# Mutating a minibinder against an NTF2 fold immunity protein

Target, an NTF2 fold immunity protein from Actinomycetes (possibly a single domain of it): MSQDDQQNDRGIAGARAAAQDFFDEMRRWEEWMESCRRDTTYADQLAAVKAVFDRYLAKKALARHQSRYDLLCFGTPPEFAEPILRVEQETPRKCWVYVPEGLIGGEARYAMVRESGAWKAAFKEVDVALTGGWKRWLDL

Starting design, an 86-residue minibinder: MNIIKMLEKLLEMLEEKVEEDGDKELKEAVEKFKEFMKIAKELEREDKLTPHNVKKLLYYVVIDLDDEIIEEIEDLLRKILAPDRQ

Folding the sequences together gives this model.
């Protein structure tokens, strides 16, 4: 990987690409769950989404999900099909990736953080109603 | 048990907590819950009330509440999700 690729990878373009890859893999899991879950076991369904989380989530987010996989579900239509609206860099190691919030309205944003040379999804916030405040979402 | 019935039972429990000693945040959550019950019933009529939609609606309702209430919500979600895991 060239120096230019490493520099681009550290900015908002890199965070956007990592978030898009995460959303694409989550959307694929959701589509697979909708179409094929009856032909699989719950253990296989969890293993598939755990593989996505292991690849794309920050360590703190992974730790939070260790005891919460039994609360995980998939959207129909897929939750992770929403377009990225914008990306903002808060620090050299943190970007916000904004998406629409389809069911309730408003927006959600994902905190992407640098970890071990890659952008990882750390947590999600939602803009609750028209209050203008961002609140930590209970899961990712 | 029917998902709408489970949600109605949860709303009743929250209304009882408001009567006992409801603070401002709990009262606001109950009013949000009533609004989201209308959405849930419309989704049910359209055959679009899914465990995922229920989870999202509940998490919006309880986002500002105490961990104890959130734990009760998550226990209900586990019951809603359990039948799909066989």
């Amino acid at each position: 990987m060239s120096q230019d690729d490493q520099q681009n990878d550290r900015g908002i373009a890199g965070a956007r690409a990592a978030a898009q890859d995460f959303f694409d893999e989550m959307r694929r899991w959701e589509e697979w769950m909708e179409s094929c879950r009856r032909d699989t076991t719950y253990a296989d369904q969890l293993a598939a989404v755990k593989a996505v989380f292991d690849r794309y989530l920050a360590k703190k987010a992974l730790a939070r999900h260790q005891s919460r996989y039994d609360l995980l579900c998939f959207g129909t239509p897929p939750e992770f099909a929403e377009p990225i609206l914008r990306v903002e860099q808060e620090t050299p190691r943190k970007c916000w990736v904004y998406v629409p919030e389809g069911l309730i309205g408003g927006e959600a944003r994902y905190a992407m953080v640098r970890e071990s040379g890659a952008w990882k999804a750390a947590f999600k916030e939602v803009d609750v109603a028209l209050t203008g405040g961002w609140k930590r979402w209970l899961d990712l | 048990m029917n998902i709408i019935k489970m949600l109605e039972k949860l709303l009743e429990m929250l209304e009882e907590k408001v009567e006992e000693d409801g603070d401002k945040e709990l009262k606001e959550a109950v009013e949000k819950f009533k609004e989201f019950m209308k959405i849930a019933k419309e989704l049910e009529r359209e055959d679009k009330l899914t465990p995922h939609n229920v989870k999202k609606l509940l998490y919006y309702v309880v986002i500002d509440l105490d961990d104890e209430i959130i734990e009760e919500i998550e226990d209900l979600l586990r019951k809603i999700l359990a039948p799909d895991r066989q």

The target site combined hydrophobic residues, including L71, L103, I104, W137 and L138, with the charged R68, D70, E79, E101, K135 and D139. Most lay in loops, and the binder met them mainly through its third and fourth helices. All structures and binding outcomes here came from computation, and none was measured.

Each candidate carried one mutation and was compared with the current lead, initially the starting design.

## E to R at position 74

Binder E74, in helix 4, formed a salt bridge with target R68 and touched target L71. Arginine was predicted to impair binding, so the lead was unchanged. R74 still reached L71, but the bridge was gone, as were hydrogen bonds from binder K55 and Y59. Placing a positive charge beside R68 probably turned attraction into repulsion.

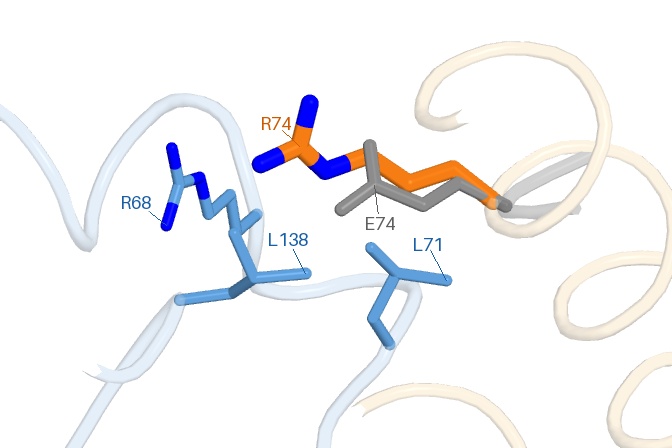
E to R at position 74, with the old side chain in gray, the new one in orange and target R68, L71 and L138 in blue. Dashes in these pictures mark polar contacts in a single prediction; the description keeps to bonds found in a majority of the models.

## D to T at position 21

Binder D21 sat in a loop and made no lasting contact with the target. Predicted affinity was about the same with threonine, and the mutation was not kept. T21 also stayed clear of the interface, which likely explained the indifference.

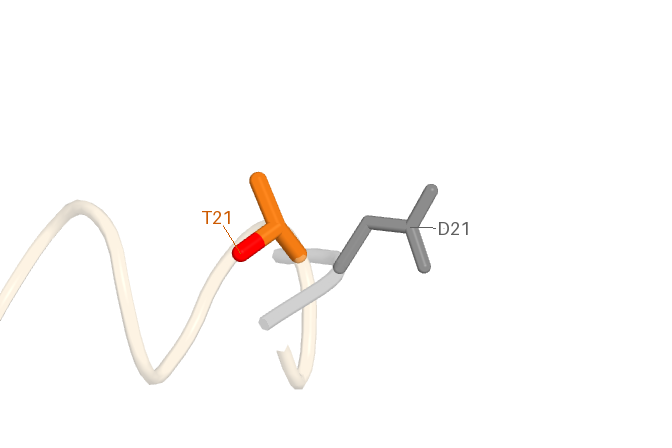
D to T at position 21, with no target residue near enough to draw.

## F to P at position 36

Binder F36, in helix 2, rested against target I104. The modelled interaction held level, and the lead stayed. P36 had no stable target contact, while binder I63 picked up target R136. Since proline also tends to disrupt helices, this tolerance suggested that the phenylalanine had contributed little.

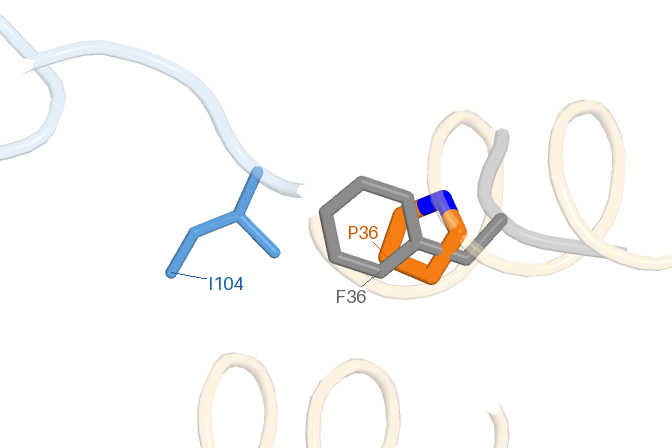
F to P at position 36, shown with target I104.

## L to D at position 43

Binder L43, in helix 2, only grazed target L103. Aspartate left predicted binding essentially unchanged and was not adopted. D43 made no persistent contact, and the original touch was presumably too marginal to be missed.

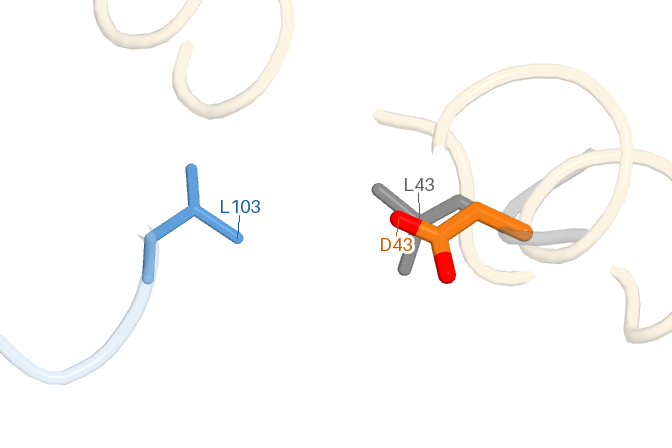
L to D at position 43, shown with target L103.

## L to S at position 77

Binder L77, in helix 4, made glancing contact with target L71. This candidate was expected to be a much weaker binder and was dropped. It could not be placed on the target with any confidence. So light a contact hardly explained the loss, but leucine may have supported the binder's own helical packing in a way that small, polar serine could not.

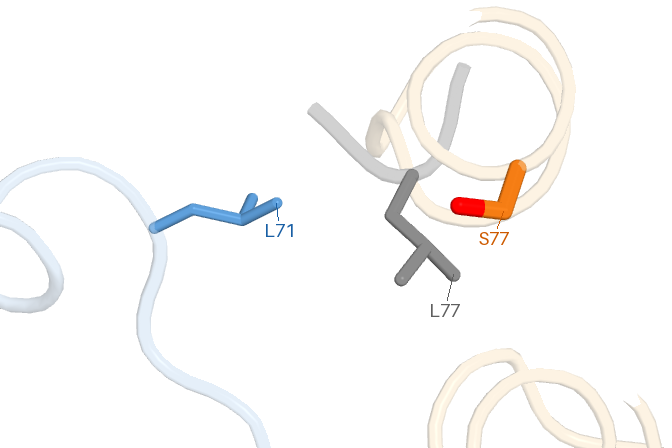
L to S at position 77, shown with target L71.

## F to L at position 36

This candidate also replaced binder F36, the helix 2 residue lying against target I104. Leucine was predicted to boost binding, and the candidate became the current lead.

L36 itself had no stable target contact. However, binder I39 now met I104, and binder K32 lay against target L130 and hydrogen-bonded to its backbone, while binder Y59 lost touch with target D139. Leucine may have let helix 2 settle closer to the target. Removing the ring was apparently not enough, since proline had brought no gain.

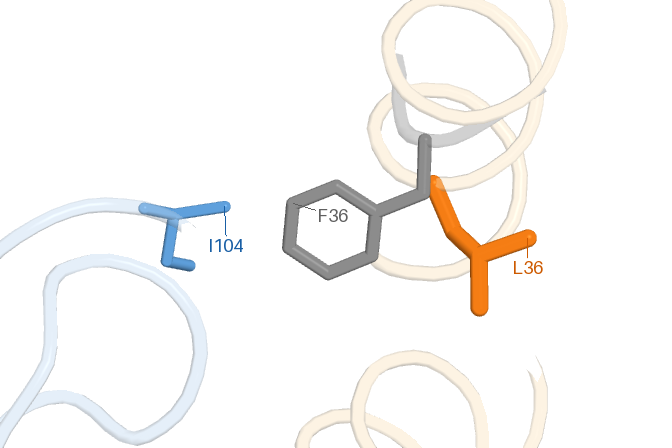
F to L at position 36, shown with target I104.

## K to R at position 56

Binder K56, in helix 3, formed a salt bridge with target E101 and touched target L103 and W137. Predicted affinity hardly moved, so lysine stayed. R56 kept the bridge and the L103 contact but lost W137. Either positive side chain seemed able to serve this acidic patch.

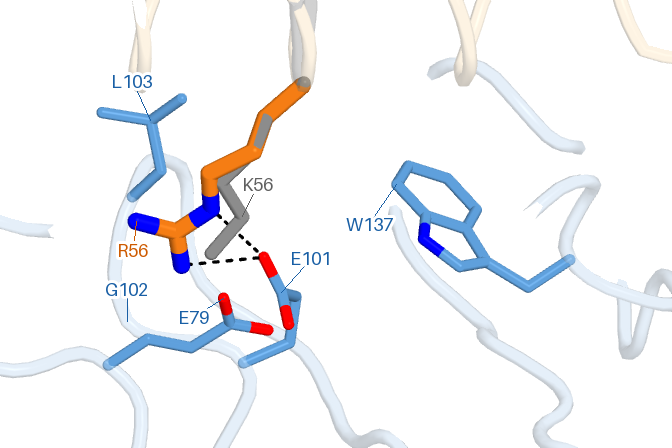
K to R at position 56, shown with target E79, E101, G102, L103 and W137.

## Y to K at position 59

Binder Y59, in helix 3, hydrogen-bonded to target R68 and lay against target W137 and L138. The modelled interaction got much weaker, and the mutation was discarded.

K59 kept W137 and formed a salt bridge with target D139, but lost R68 and L138. Binder Y60 and D64 also shed contacts, though binder V62 and E74 gained some. The new charge pair apparently could not replace a ring that covered hydrophobic surface while presenting a hydroxyl to R68.

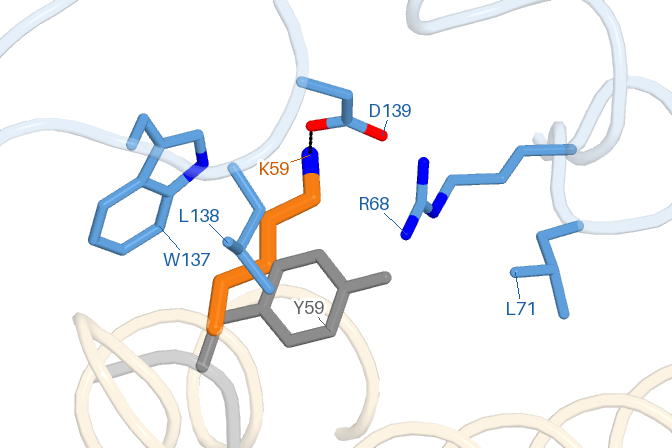
Y to K at position 59, shown with target R68, L71, W137, L138 and D139.

## R to Q at position 85

Binder R85, in the C-terminal tail, touched and hydrogen-bonded to target Y42 and D70, the latter through its backbone. Glutamine made no clear difference to predicted binding, and the lead stood. Q85 retained none of those contacts, suggesting that bonds from a probably flexible tail were worth little.

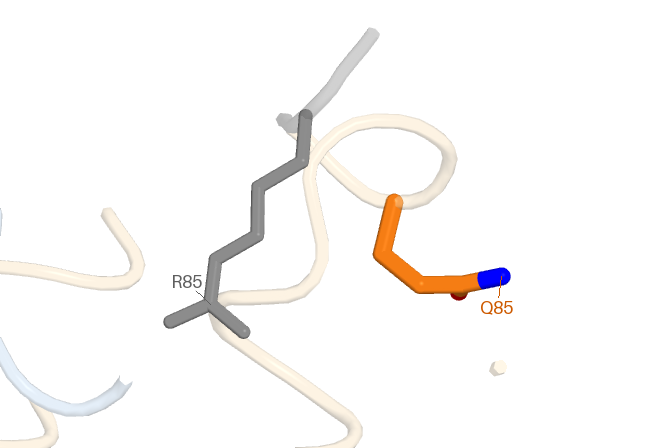
R to Q at position 85, with the old binder overlaid on the new pose and no target residue near enough to draw.

## N to V at position 53

Binder N53, early in helix 3, touched target L103. Predicted affinity was lower with valine, which was not carried forward.

V53 still met L103, but binder K32 and I39 lost their hold on target L130 and I104. Binder K56 also came near the like-charged target K124, while binder Y59 regained target D139. Valine branches close to the backbone and may have shifted the helices, undoing the helix 2 contacts.

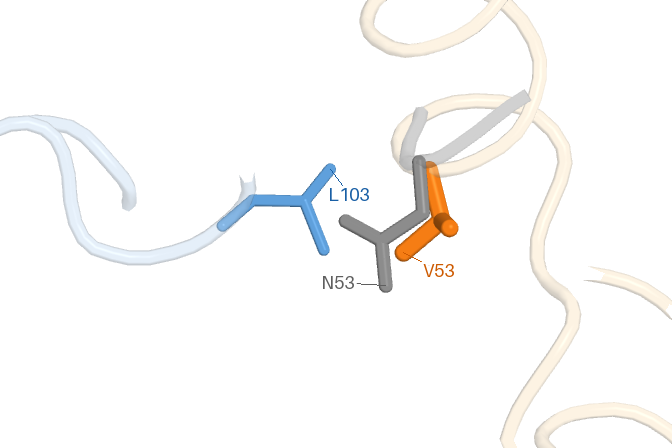
N to V at position 53, shown with target L103.

## Y to Q at position 60

In the current lead, binder Y60 of helix 3 hydrogen-bonded to target E101 and nestled among target I104, V126, V128, L130, T131 and W137. Glutamine was predicted to diminish binding sharply and was rejected.

Q60 reached only I104 and W137, and binder K32, I39 and D64 lost contacts too. A slimmer polar side chain probably could not fill this largely hydrophobic pocket.

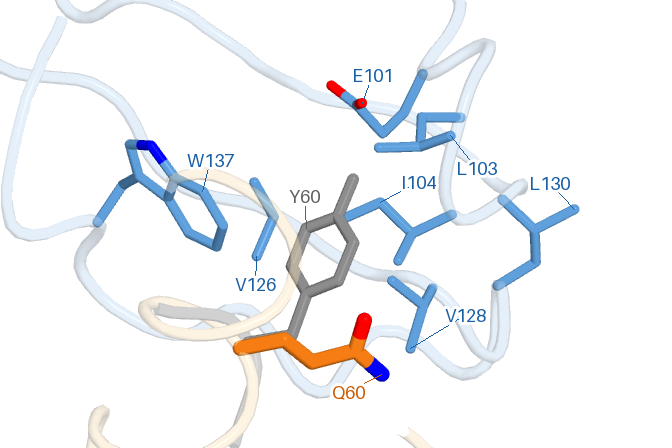
Y to Q at position 60, shown with target E101, L103, I104, V126, V128, L130 and W137.

## E to R at position 74, with L36 present

In the current lead, binder E74 still paired with target R68 and touched target L71. The modelled interaction got weaker, as it had in the starting design, and glutamate remained. R74 kept only L71. Binder K55 again lost its hydrogen bond to the L71 backbone, and binder L81 lost target C73. The repeat supported the inference that R68 favored an acidic partner.

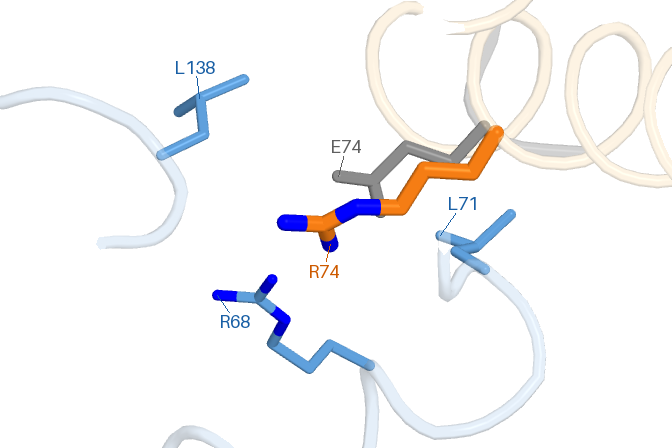
E to R at position 74, shown with target R68, L71 and L138.

## K to R at position 32

Binder K32, in helix 2, lay against target L130 and hydrogen-bonded to its backbone. Arginine was predicted to improve binding, making this candidate the current lead, with L36 retained.

R32 touched L130 without the hydrogen bond. Binder L36 now reached L130 and binder K56 reached target E79, while binder I39, N53 and Y60 lost target I104, L103 and L130, respectively. Helix 2 may have fitted better around L130, but these mixed changes did not clearly explain the gain.

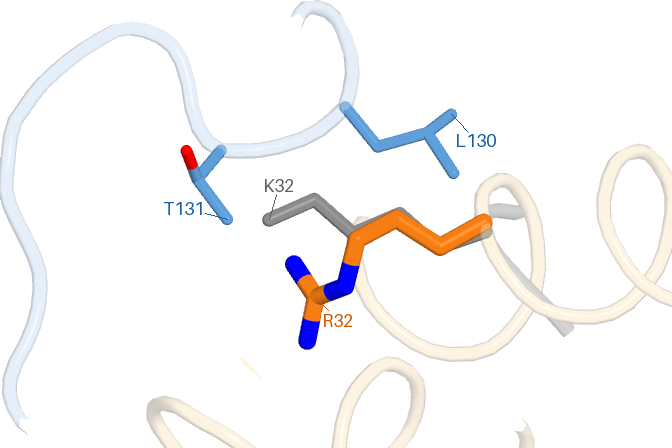
K to R at position 32, shown with target L130 and T131.

## Y to F at position 60

Binder Y60 now contacted target E101, I104, V126, V128, T131 and W137, without its earlier hydrogen bond. The phenylalanine candidate was expected to bind about equally well, and tyrosine stayed. F60 preserved all these contacts. Together with the glutamine result, this suggested that the ring mattered and the hydroxyl was dispensable.

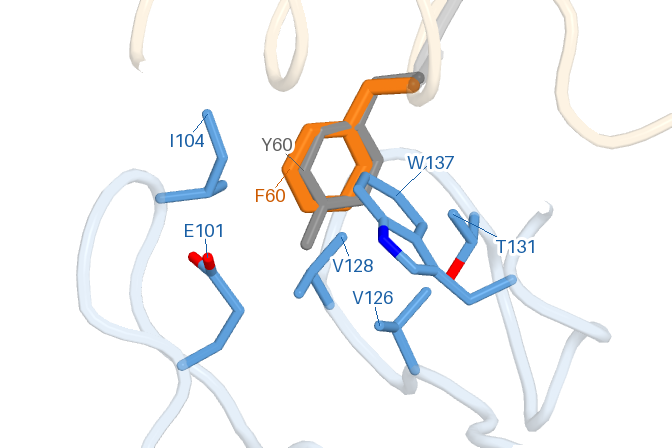
Y to F at position 60, shown with target E101, I104, V126, V128, T131 and W137.

## A to R at position 82

Binder A82, in helix 4, had no regular contact with the target. Predicted affinity stayed level, so arginine was not adopted. R82 reached target Y42 and hydrogen-bonded to the backbone of target L72, while binder R78 bonded to the backbone of target S67. As at position 85, polar contacts at this edge seemed to add little.

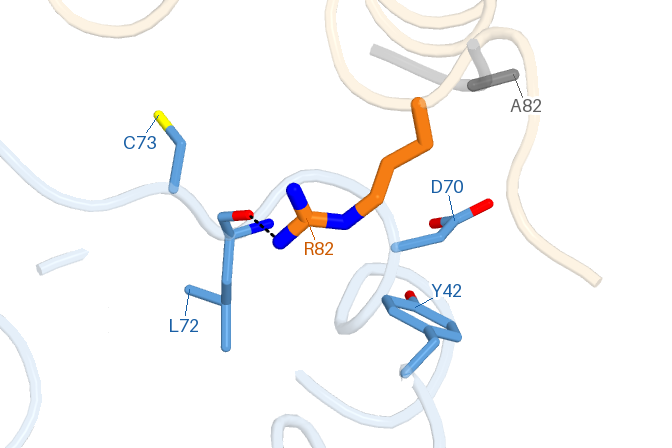
A to R at position 82, shown with target Y42, D70, L72 and C73.

## L to M at position 36

Binder L36 rested against target L130 in the current lead. Methionine was predicted to impair binding, and leucine was retained.

M36 made no lasting contact, and binder R32 and E35 also lost L130. Binder K56 lost target W137, although binder N53 and Y59 regained target L103 and D139. Of the residues tried here, compact, branched leucine seemed best at seating helix 2, so hydrophobicity alone was probably insufficient.

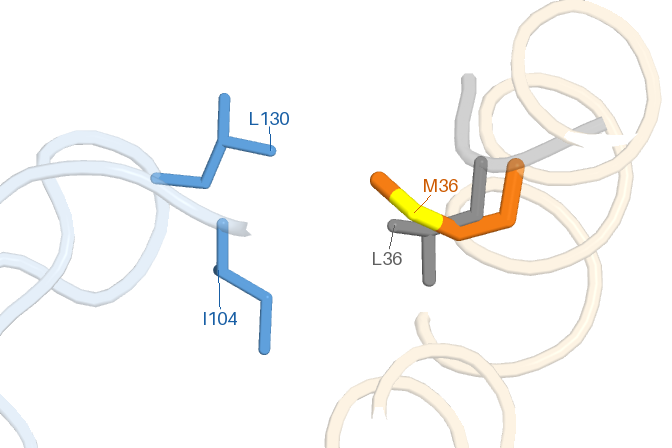
L to M at position 36, shown with target I104 and L130.

## The resulting design

The best design overall carried F to L at position 36 and K to R at position 32. Its predicted affinity was much higher than that of the starting design, and its interface was modelled with confidence.

Final sequence: MNIIKMLEKLLEMLEEKVEEDGDKELKEAVERFKELMKIAKELEREDKLTPHNVKKLLYYVVIDLDDEIIEEIEDLLRKILAPDRQ

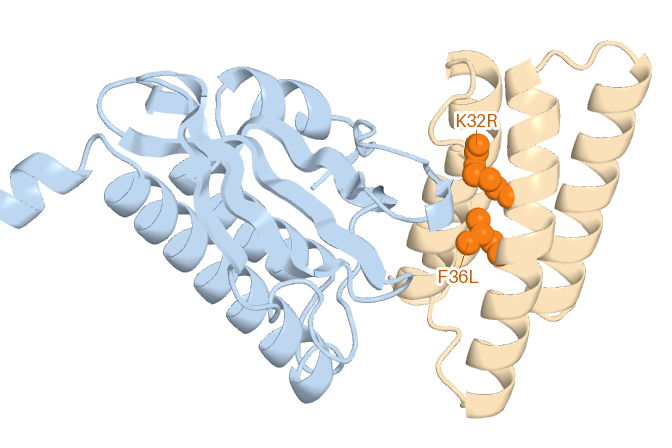
The final complex, with the target in pale blue, the binder in pale orange and the side chains changed from the start as orange spheres.

## What the target wants from a binder

The predictions favored two aromatic anchors on binder helix 3: tyrosine at 59, against target R68, W137 and L138, and tyrosine or phenylalanine at 60, in the pocket around target I104, V126, V128 and W137. They also favored glutamate at binder position 74 opposite target R68, and accepted lysine or arginine at 56 near target E101. On helix 2, arginine at 32 and leucine at 36 were preferred, both meeting target L130. Binder H52, K55, D64 and R78 made polar contacts in the final model but were never varied.

The predictions argued against trading either aromatic anchor for a flexible polar side chain, and against arginine at binder position 74, serine at 77, valine at 53 or methionine at 36. Adding or removing polar contacts near the binder's C-terminus made little difference to predicted binding.